# Mutating a nanobody against a bacterial dehydratase

The target is a putative bacterial pterin-4-alpha-carbinolamine dehydratase.

Target sequence: MKRLSERAFEKLNNASKALKNNEVLEYLHQLDNWIIAKEGETSQLHKSYKFKNFIEALEFTNRIGAIAEEYNHHPAILTEWGKVEVRWWTHSVGGLHLNDFIMAEKSDGLLR

Starting nanobody, numbered sequentially along its chain: EVQLVESGGGLVQAGGSLRLSCVASGINISTDQMAWYRQPPGNERDWVATITDQEKKYADSVKGRFTVSRDNAKNTLYLQMNSLEPEDTATYYCWDLKDDIWGQGTLVTVSS

Folding the sequences together gives this model.
Amino acid sequence: MKRLSERAFEKLNNASKALKNNEVLEYLHQLDNWIIAKEGETSQLHKSYKFKNFIEALEFTNRIGAIAEEYNHHPAILTEWGKVEVRWWTHSVGGLHLNDFIMAEKSDGLLR
Amino acid sequence: EVQLVESGGGLVQAGGSLRLSCVASGINISTDQMAWYRQPPGNERDWVATITDQEKKYADSVKGRFTVSRDNAKNTLYLQMNSLEPEDTATYYCWDLKDDIWGQGTLVTVSS
């Protein structure tokens, strides 16, 4: 399985499907400190980032928003004083797609 | 057959403690991720705690009061619940990411 850094964002269509569980596990191992969380029956990638204050949290939130707009793929973001929680999933497949893992890696890259 | 079986629930007064167990069979619990969720009466299932091979993570509502752990020799996941509050009343479920399976749940009732 190729590294996430080598994979290109995929255009979704009616044939796109959620990843199989073994693929989820292999991609998850390539990410730093992300977990899979259940929201109802939907699996989502989830990570919480810590910051010194609200301004830094809001700045990171806006950077996540910028890449979401660039790739036309949007997460759920919760911004609090000193914390940003980010959740990625692909609504059209009802779960996790390679794109979500790519976006998770890009999210971490915003802090490099 | 793969199963997760929770136990240790019951009635406890506020301020008390309980330890929940989740015994796995048919799988090895040295998976990358396992979690506890809870479903309060009349509400949706909420995330409580996640254990990975690297970290333990907690919902803000239980942080400092609950501890997740596992004993690989006994193939068992634990949730130590201290300083229980009536709002902790729920059916508690364990979840295994690798096989994407849930236990049947164990009821915890915290009386005021």

All structures and outcomes here are computed rather than measured, so read every change in binding as a prediction.

## CDR3 and its neighboring loops

Problem: Is Lys98Tyr/Asp100Val predicted to weaken the nanobody's interaction with the target?

Solution: Yes, severely. In the starting design, our first template, binder Asp100 forms a salt bridge with target Lys38, while binder Lys98 rests against target Leu25 and hydrogen-bonds to Asn21 through its backbone. The candidate has no reliable docking position. Losing the salt bridge may contribute, but neither mutation is isolated.

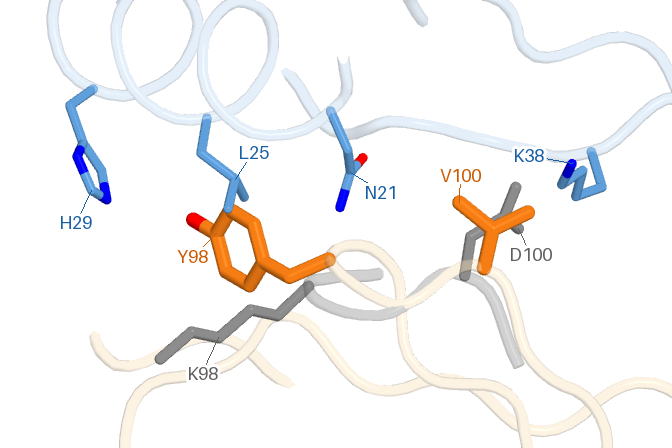
Lys98Tyr/Asp100Val overlaid on the template's pose, with old side chains gray, new ones orange, and target Asn21, Leu25, His29 and Lys38 blue. These views use one predicted model apiece and draw its polar contacts as dashes; the text goes by what most predictions agree on, which may be fewer bonds.

Problem: Is Asp32Asn/Thr52Trp/Leu97Phe/Asp99Ala modeled as a stronger or weaker binder than the template?

Solution: Stronger, by prediction, and it becomes the template. Binder Thr52 only grazes target Ile35, whereas Trp52 lies against Leu25, Leu28 and His29. Binder Phe97 keeps leucine's contacts with target Leu25 and Ile36 and its backbone hydrogen bond to Asn21, adding packing against Asn21 and Val24. Binder positions 32 and 99 make little contact before or after.

Covering more of this partly hydrophobic helix plausibly outweighs the packing lost elsewhere (binder Tyr37 on target Lys38, binder Lys57 on target Ile35), though no single mutation can claim the gain.

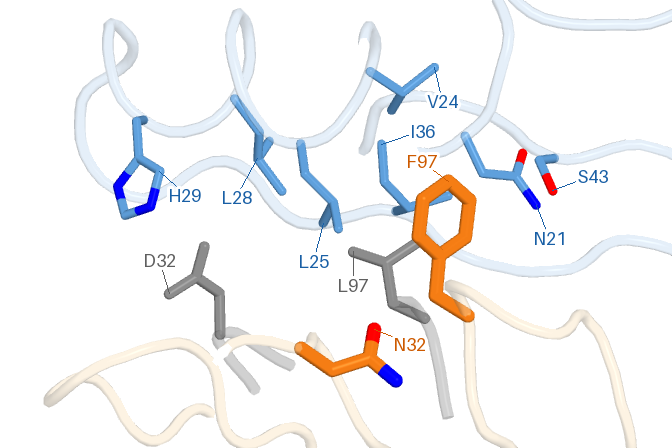
Leu97Phe and Asp32Asn with target Asn21, Val24, Leu25 and Ile36.

## CDR2 and the CDR3 contact with the helix

Problem: Would Thr50Arg be worth keeping for binding purposes?

Solution: No, predicted binding declines sharply. Binder Thr50 sits against target Ile35, and with arginine no convincing complex emerges. A long, charged side chain probably fits poorly against this hydrophobic strand residue.

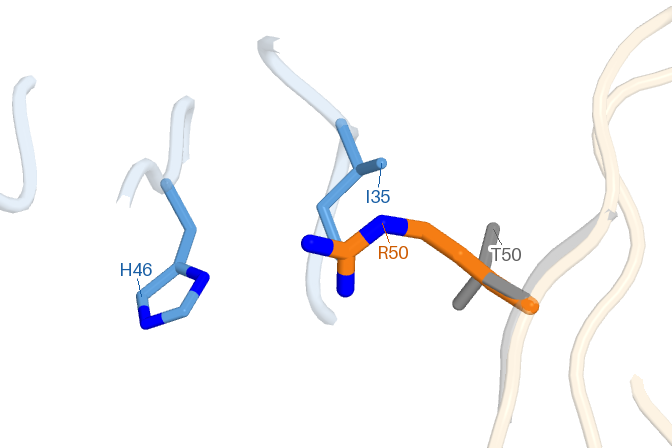
Thr50Arg overlaid on the template's pose, with target Ile35 and His46.

Problem: Is Asp53Glu/Glu55Ser/Lys57Phe/Phe97Pro expected to keep, gain or lose binding?

Solution: It is expected to lose a great deal, and cannot be placed reliably. In the template, binder Asp53 contacts target His29, binder Glu55 and Lys57 skim target Asn33, and binder Phe97 spans helix and strand. Proline removes that aromatic ring and constrains the backbone, making it one suspect among the four mutations.

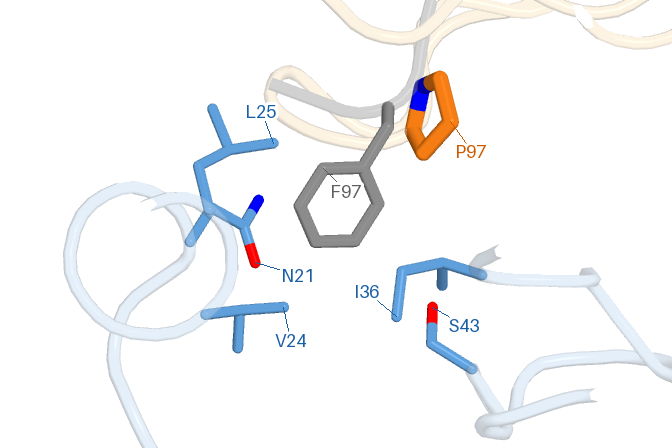
Phe97Pro overlaid on the template's pose, with target Asn21, Val24, Leu25 and Ile36.

Problem: Does Trp52Val weaken the modeled interaction?

Solution: No, the predicted interaction is essentially unaffected, and the template keeps Trp52. Valine trades tryptophan's packing against target Leu25, Leu28 and His29 for glancing contacts with Leu28, His29 and Ile35. Meanwhile, binder Asp53 gains a hydrogen bond to target His29, which may compensate.

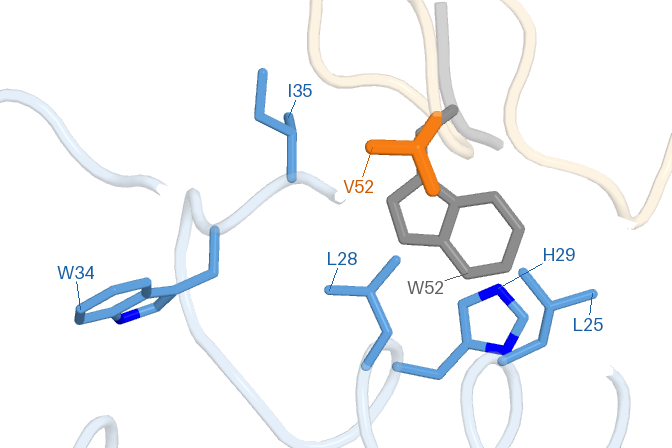
Trp52Val with target Leu25, Leu28, His29 and Ile35.

Problem: Is the Phe97Tyr candidate predicted to bind more strongly or more weakly than the template?

Solution: More weakly in the model, so Phe97 stays. Tyrosine preserves the contacts with target Asn21, Val24, Leu25 and Ile36, and even adds a hydrogen bond to Asn21. The contacts do not explain the loss, though stripping water from the hydroxyl may cost more than that bond returns.

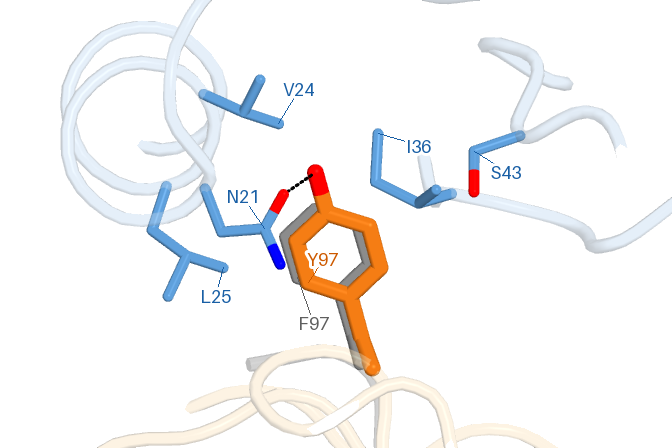
Phe97Tyr with target Asn21, Val24, Leu25 and Ile36.

## CDR1 and the rim of the interface

Problem: If Asn28Ser/Asp53Thr were adopted, would it be worth keeping?

Solution: Yes, predicted binding improves, and this becomes the template. Binder position 28 has no lasting target contact in either form, and Thr53 touches target His29 more lightly than Asp53 does. These contacts offer no clear reason for the gain.

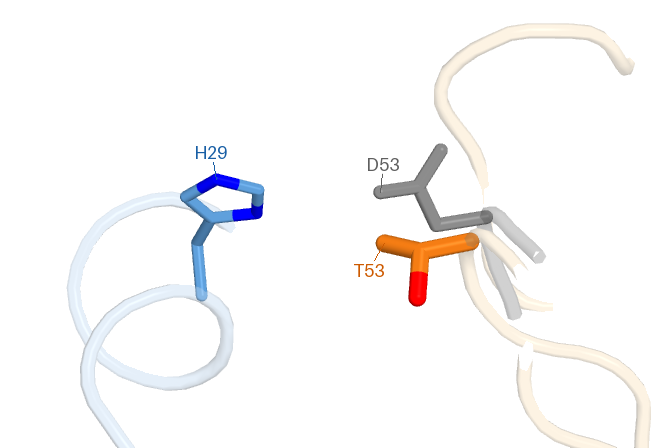
Asp53Thr with target His29.

Problem: Should we expect Thr31Asn to keep, gain or lose binding?

Solution: A gain is predicted, and Asn31 joins the template. This mutation comes alone, so it earns the credit. Yet both threonine and asparagine merely brush target Leu25, leaving the mechanism unclear.

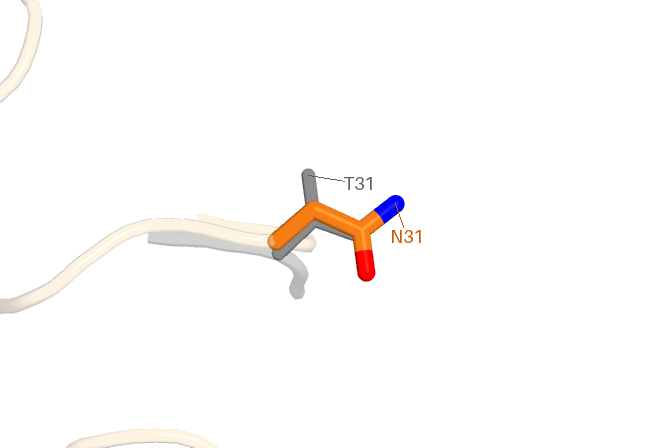
Thr31Asn, with no target residue near enough to be drawn.

## The target's helix and adjoining strand

Problem: Does Asn31Thr/Trp52Thr/Thr53Asp/Asp100Asn weaken the computed interaction?

Solution: Yes, predicted binding is far weaker, and the nanobody docks differently. Binder Thr52 only grazes target Ile35 instead of covering the helix. Neutral Asn100 gives up the salt bridge to target Lys38 for a faint contact with His29. Binder positions 31 and 53 revert to their starting residues and lose their light contacts, so several causes are possible.

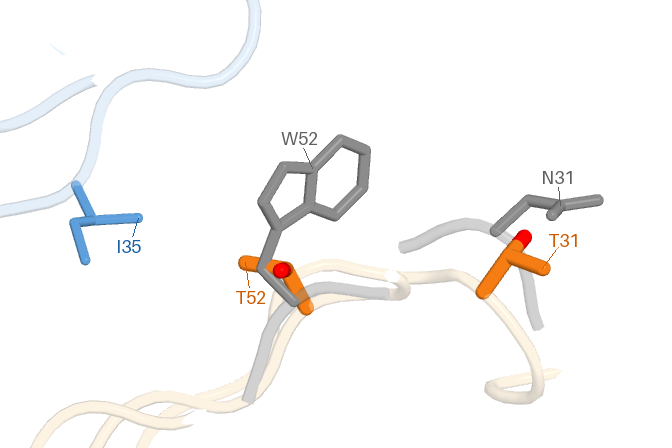
Trp52Thr and Asn31Thr with target Ile35, the old binder overlaid on the new pose.

Problem: Does Thr53Tyr/Trp95Tyr make a stronger or weaker predicted binder than the template?

Solution: Much weaker, by prediction, with no dependable binding mode. Binder Trp95 normally lies across target Ile36, Ala37 and Lys38, while binder Thr53 just reaches target His29. A smaller ring at 95 may cover the strand poorly, or added bulk at 53 may crowd the helix.

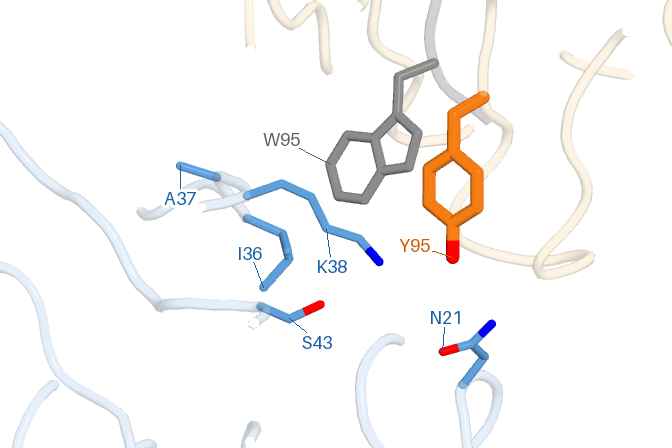
Trp95Tyr with target Ile36, Ala37 and Lys38.

Problem: Would adopting Phe97Thr pay off in binding?

Solution: No, predicted binding falls steeply, and the nanobody's placement becomes uncertain. Small, polar threonine probably cannot replace a ring that reaches both Val24 and Leu25 on the target's helix and Ile36 on its strand.

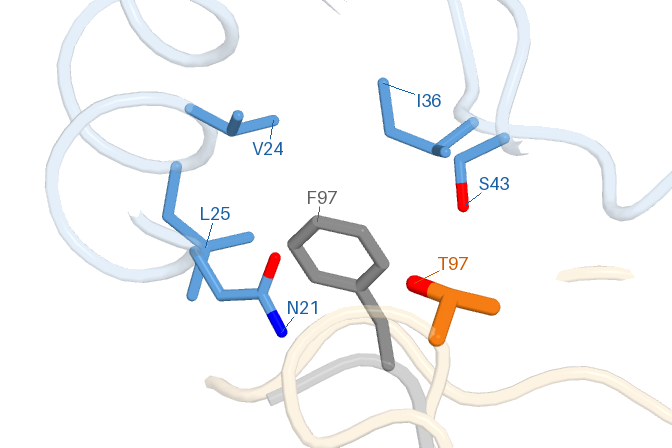
Phe97Thr overlaid on the template's pose, with target Val24, Leu25 and Ile36.

Problem: On the current template, is Phe97Tyr expected to keep, gain or lose binding?

Solution: It is expected to lose binding, as before. Tyrosine again retains phenylalanine's packing and adds a hydrogen bond to target Asn21. Seeing this on two templates suggests that the site prefers a nonpolar ring, and that an extra hydrogen bond need not help.

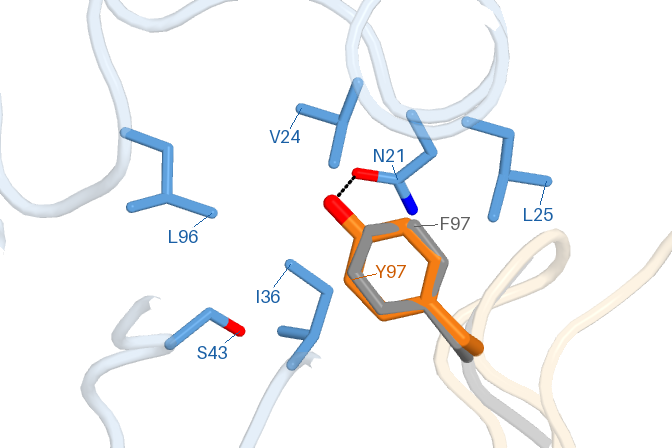
Phe97Tyr with target Asn21, Val24, Leu25, Ile36 and Leu96.

Problem: Is Glu55Ser/Phe97Asn predicted to weaken the interaction?

Solution: Yes, greatly, and the model finds no trustworthy arrangement. Binder Glu55 lies near target Asp32, so serine might ease a repulsion between negative charges. Any such benefit could be masked by losing the Phe97 ring from the target's hydrophobic patch.

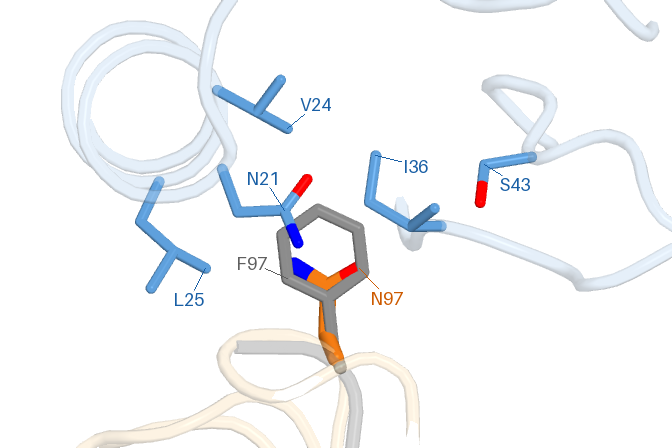
Phe97Asn from the paired mutations, overlaid on the template's pose with target Val24, Leu25 and Ile36.

Problem: Is Phe97Asn alone modeled as a stronger or weaker binder than the template?

Solution: Far weaker in the prediction, again without a reliable pose. This mutation is therefore enough for a large loss, whatever Glu55Ser contributes. A polar amide seems a poor partner for target Val24, Leu25 and Ile36.

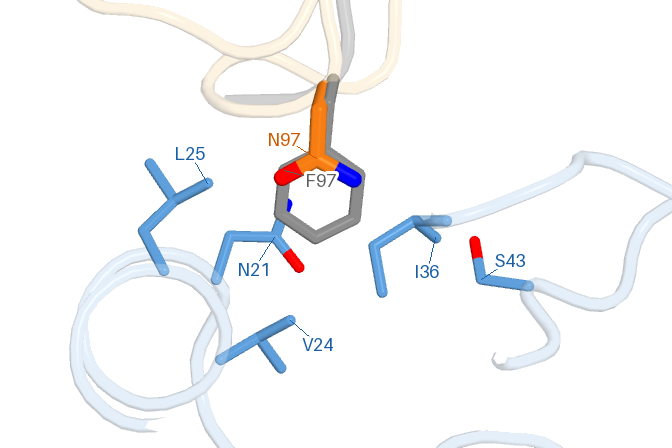
Phe97Asn alone, overlaid on the template's pose with target Val24, Leu25 and Ile36.

## CDR2 and CDR1 around target Leu25 and Ile35

Problem: Would Trp52Ile be worth keeping for binding?

Solution: No, predicted binding declines. Isoleucine keeps contact with target Leu28 and picks up Ile35, but loses tryptophan's packing against Leu25 and His29. The shorter, branched side chain appears to cover less of the helix.

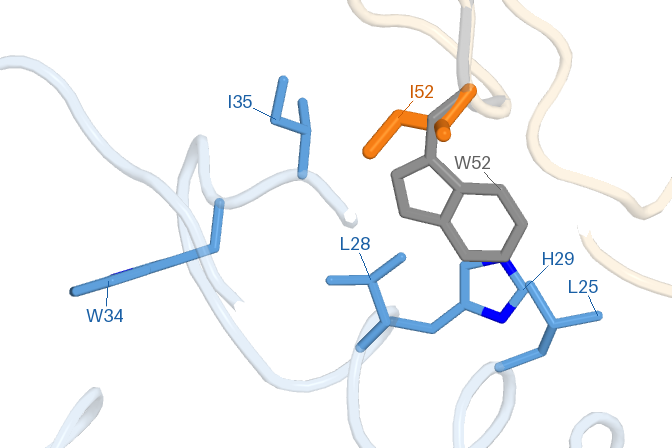
Trp52Ile with target Leu25, Leu28, His29 and Ile35.

Problem: Is Trp52Leu expected to keep, gain or lose binding?

Solution: A loss is predicted, so Trp52 stays. Leucine retains target Leu28 and His29 but misses Leu25, and binder Trp95 loses its packing against target Ala37. Size cannot be the whole explanation, since the still smaller valine holds level on an earlier template. That candidate has a hydrogen bond from binder Asp53, which is now threonine, so the neighboring residue may matter.

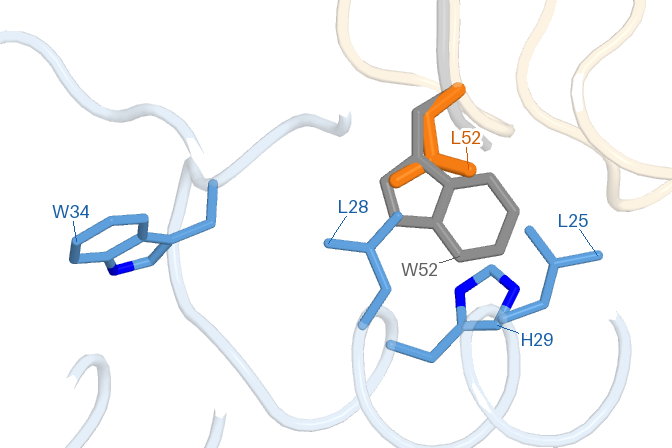
Trp52Leu with target Leu25, Leu28, His29 and Trp34.

Problem: Does Asn31Asp/Asn32Gly/Gln33Val/Glu55Pro weaken the modeled interaction?

Solution: Yes, predicted binding drops heavily, leaving no credible docked structure. Binder Gln33 rests on target Ile36 and hydrogen-bonds to its backbone, a bond valine's side chain cannot make. Binder Asn31 and Asn32 only skim target Leu25, and binder Glu55 sits near target Asp32, but glycine and proline could reshape their loops. The effects cannot be separated.

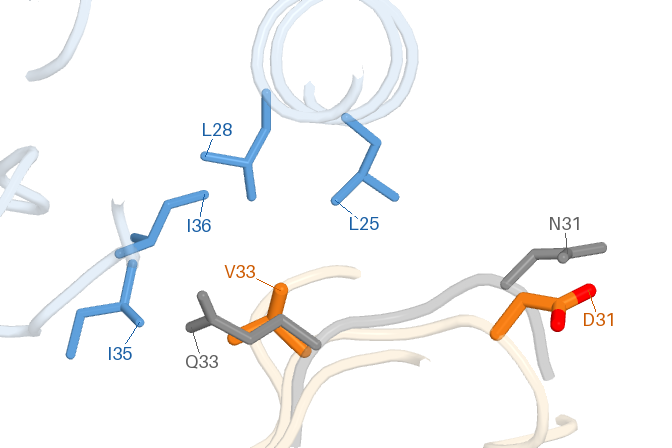
Gln33Val and Asn31Asp with target Leu25, Leu28, Ile35 and Ile36.

## The whole interface

The best design is the template carrying Asn28Ser/Thr31Asn/Asp32Asn/Thr52Trp/Asp53Thr/Leu97Phe/Asp99Ala. It is predicted to bind far better than the starting nanobody, with a confidently modeled interface.

Final sequence: EVQLVESGGGLVQAGGSLRLSCVASGISISNNQMAWYRQPPGNERDWVATIWTQEKKYADSVKGRFTVSRDNAKNTLYLQMNSLEPEDTATYYCWDFKADIWGQGTLVTVSS

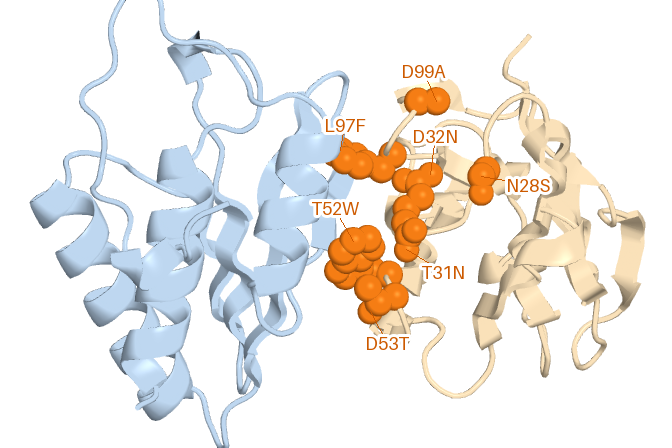
The final complex, with the target pale blue, the binder pale orange and side chains that differ from the start as orange spheres.

The predictions favor a binder that covers the target's helix and adjoining strand with hydrophobic side chains. Binder position 97 shows the clearest preference: phenylalanine against target Val24, Leu25 and Ile36, with tyrosine worse and threonine or asparagine far worse. At binder position 52, tryptophan beats leucine and isoleucine, although valine matches it alongside Asp53. Binder position 50, beside target Ile35, favors compact threonine over arginine.

Along the strand, the models support keeping the hydrogen bonds from binder Gln33 and Tyr37 to the target backbone, and surrounding target Lys38 with binder Trp95, Trp102 and acidic Asp100, though none of these is tested alone. At the rim they favor Asn31 and the Ser28/Thr53 pair, for reasons the contacts do not reveal. Above all, they advise against trading the nonpolar ring at binder position 97 for a polar side chain, even one that adds a hydrogen bond.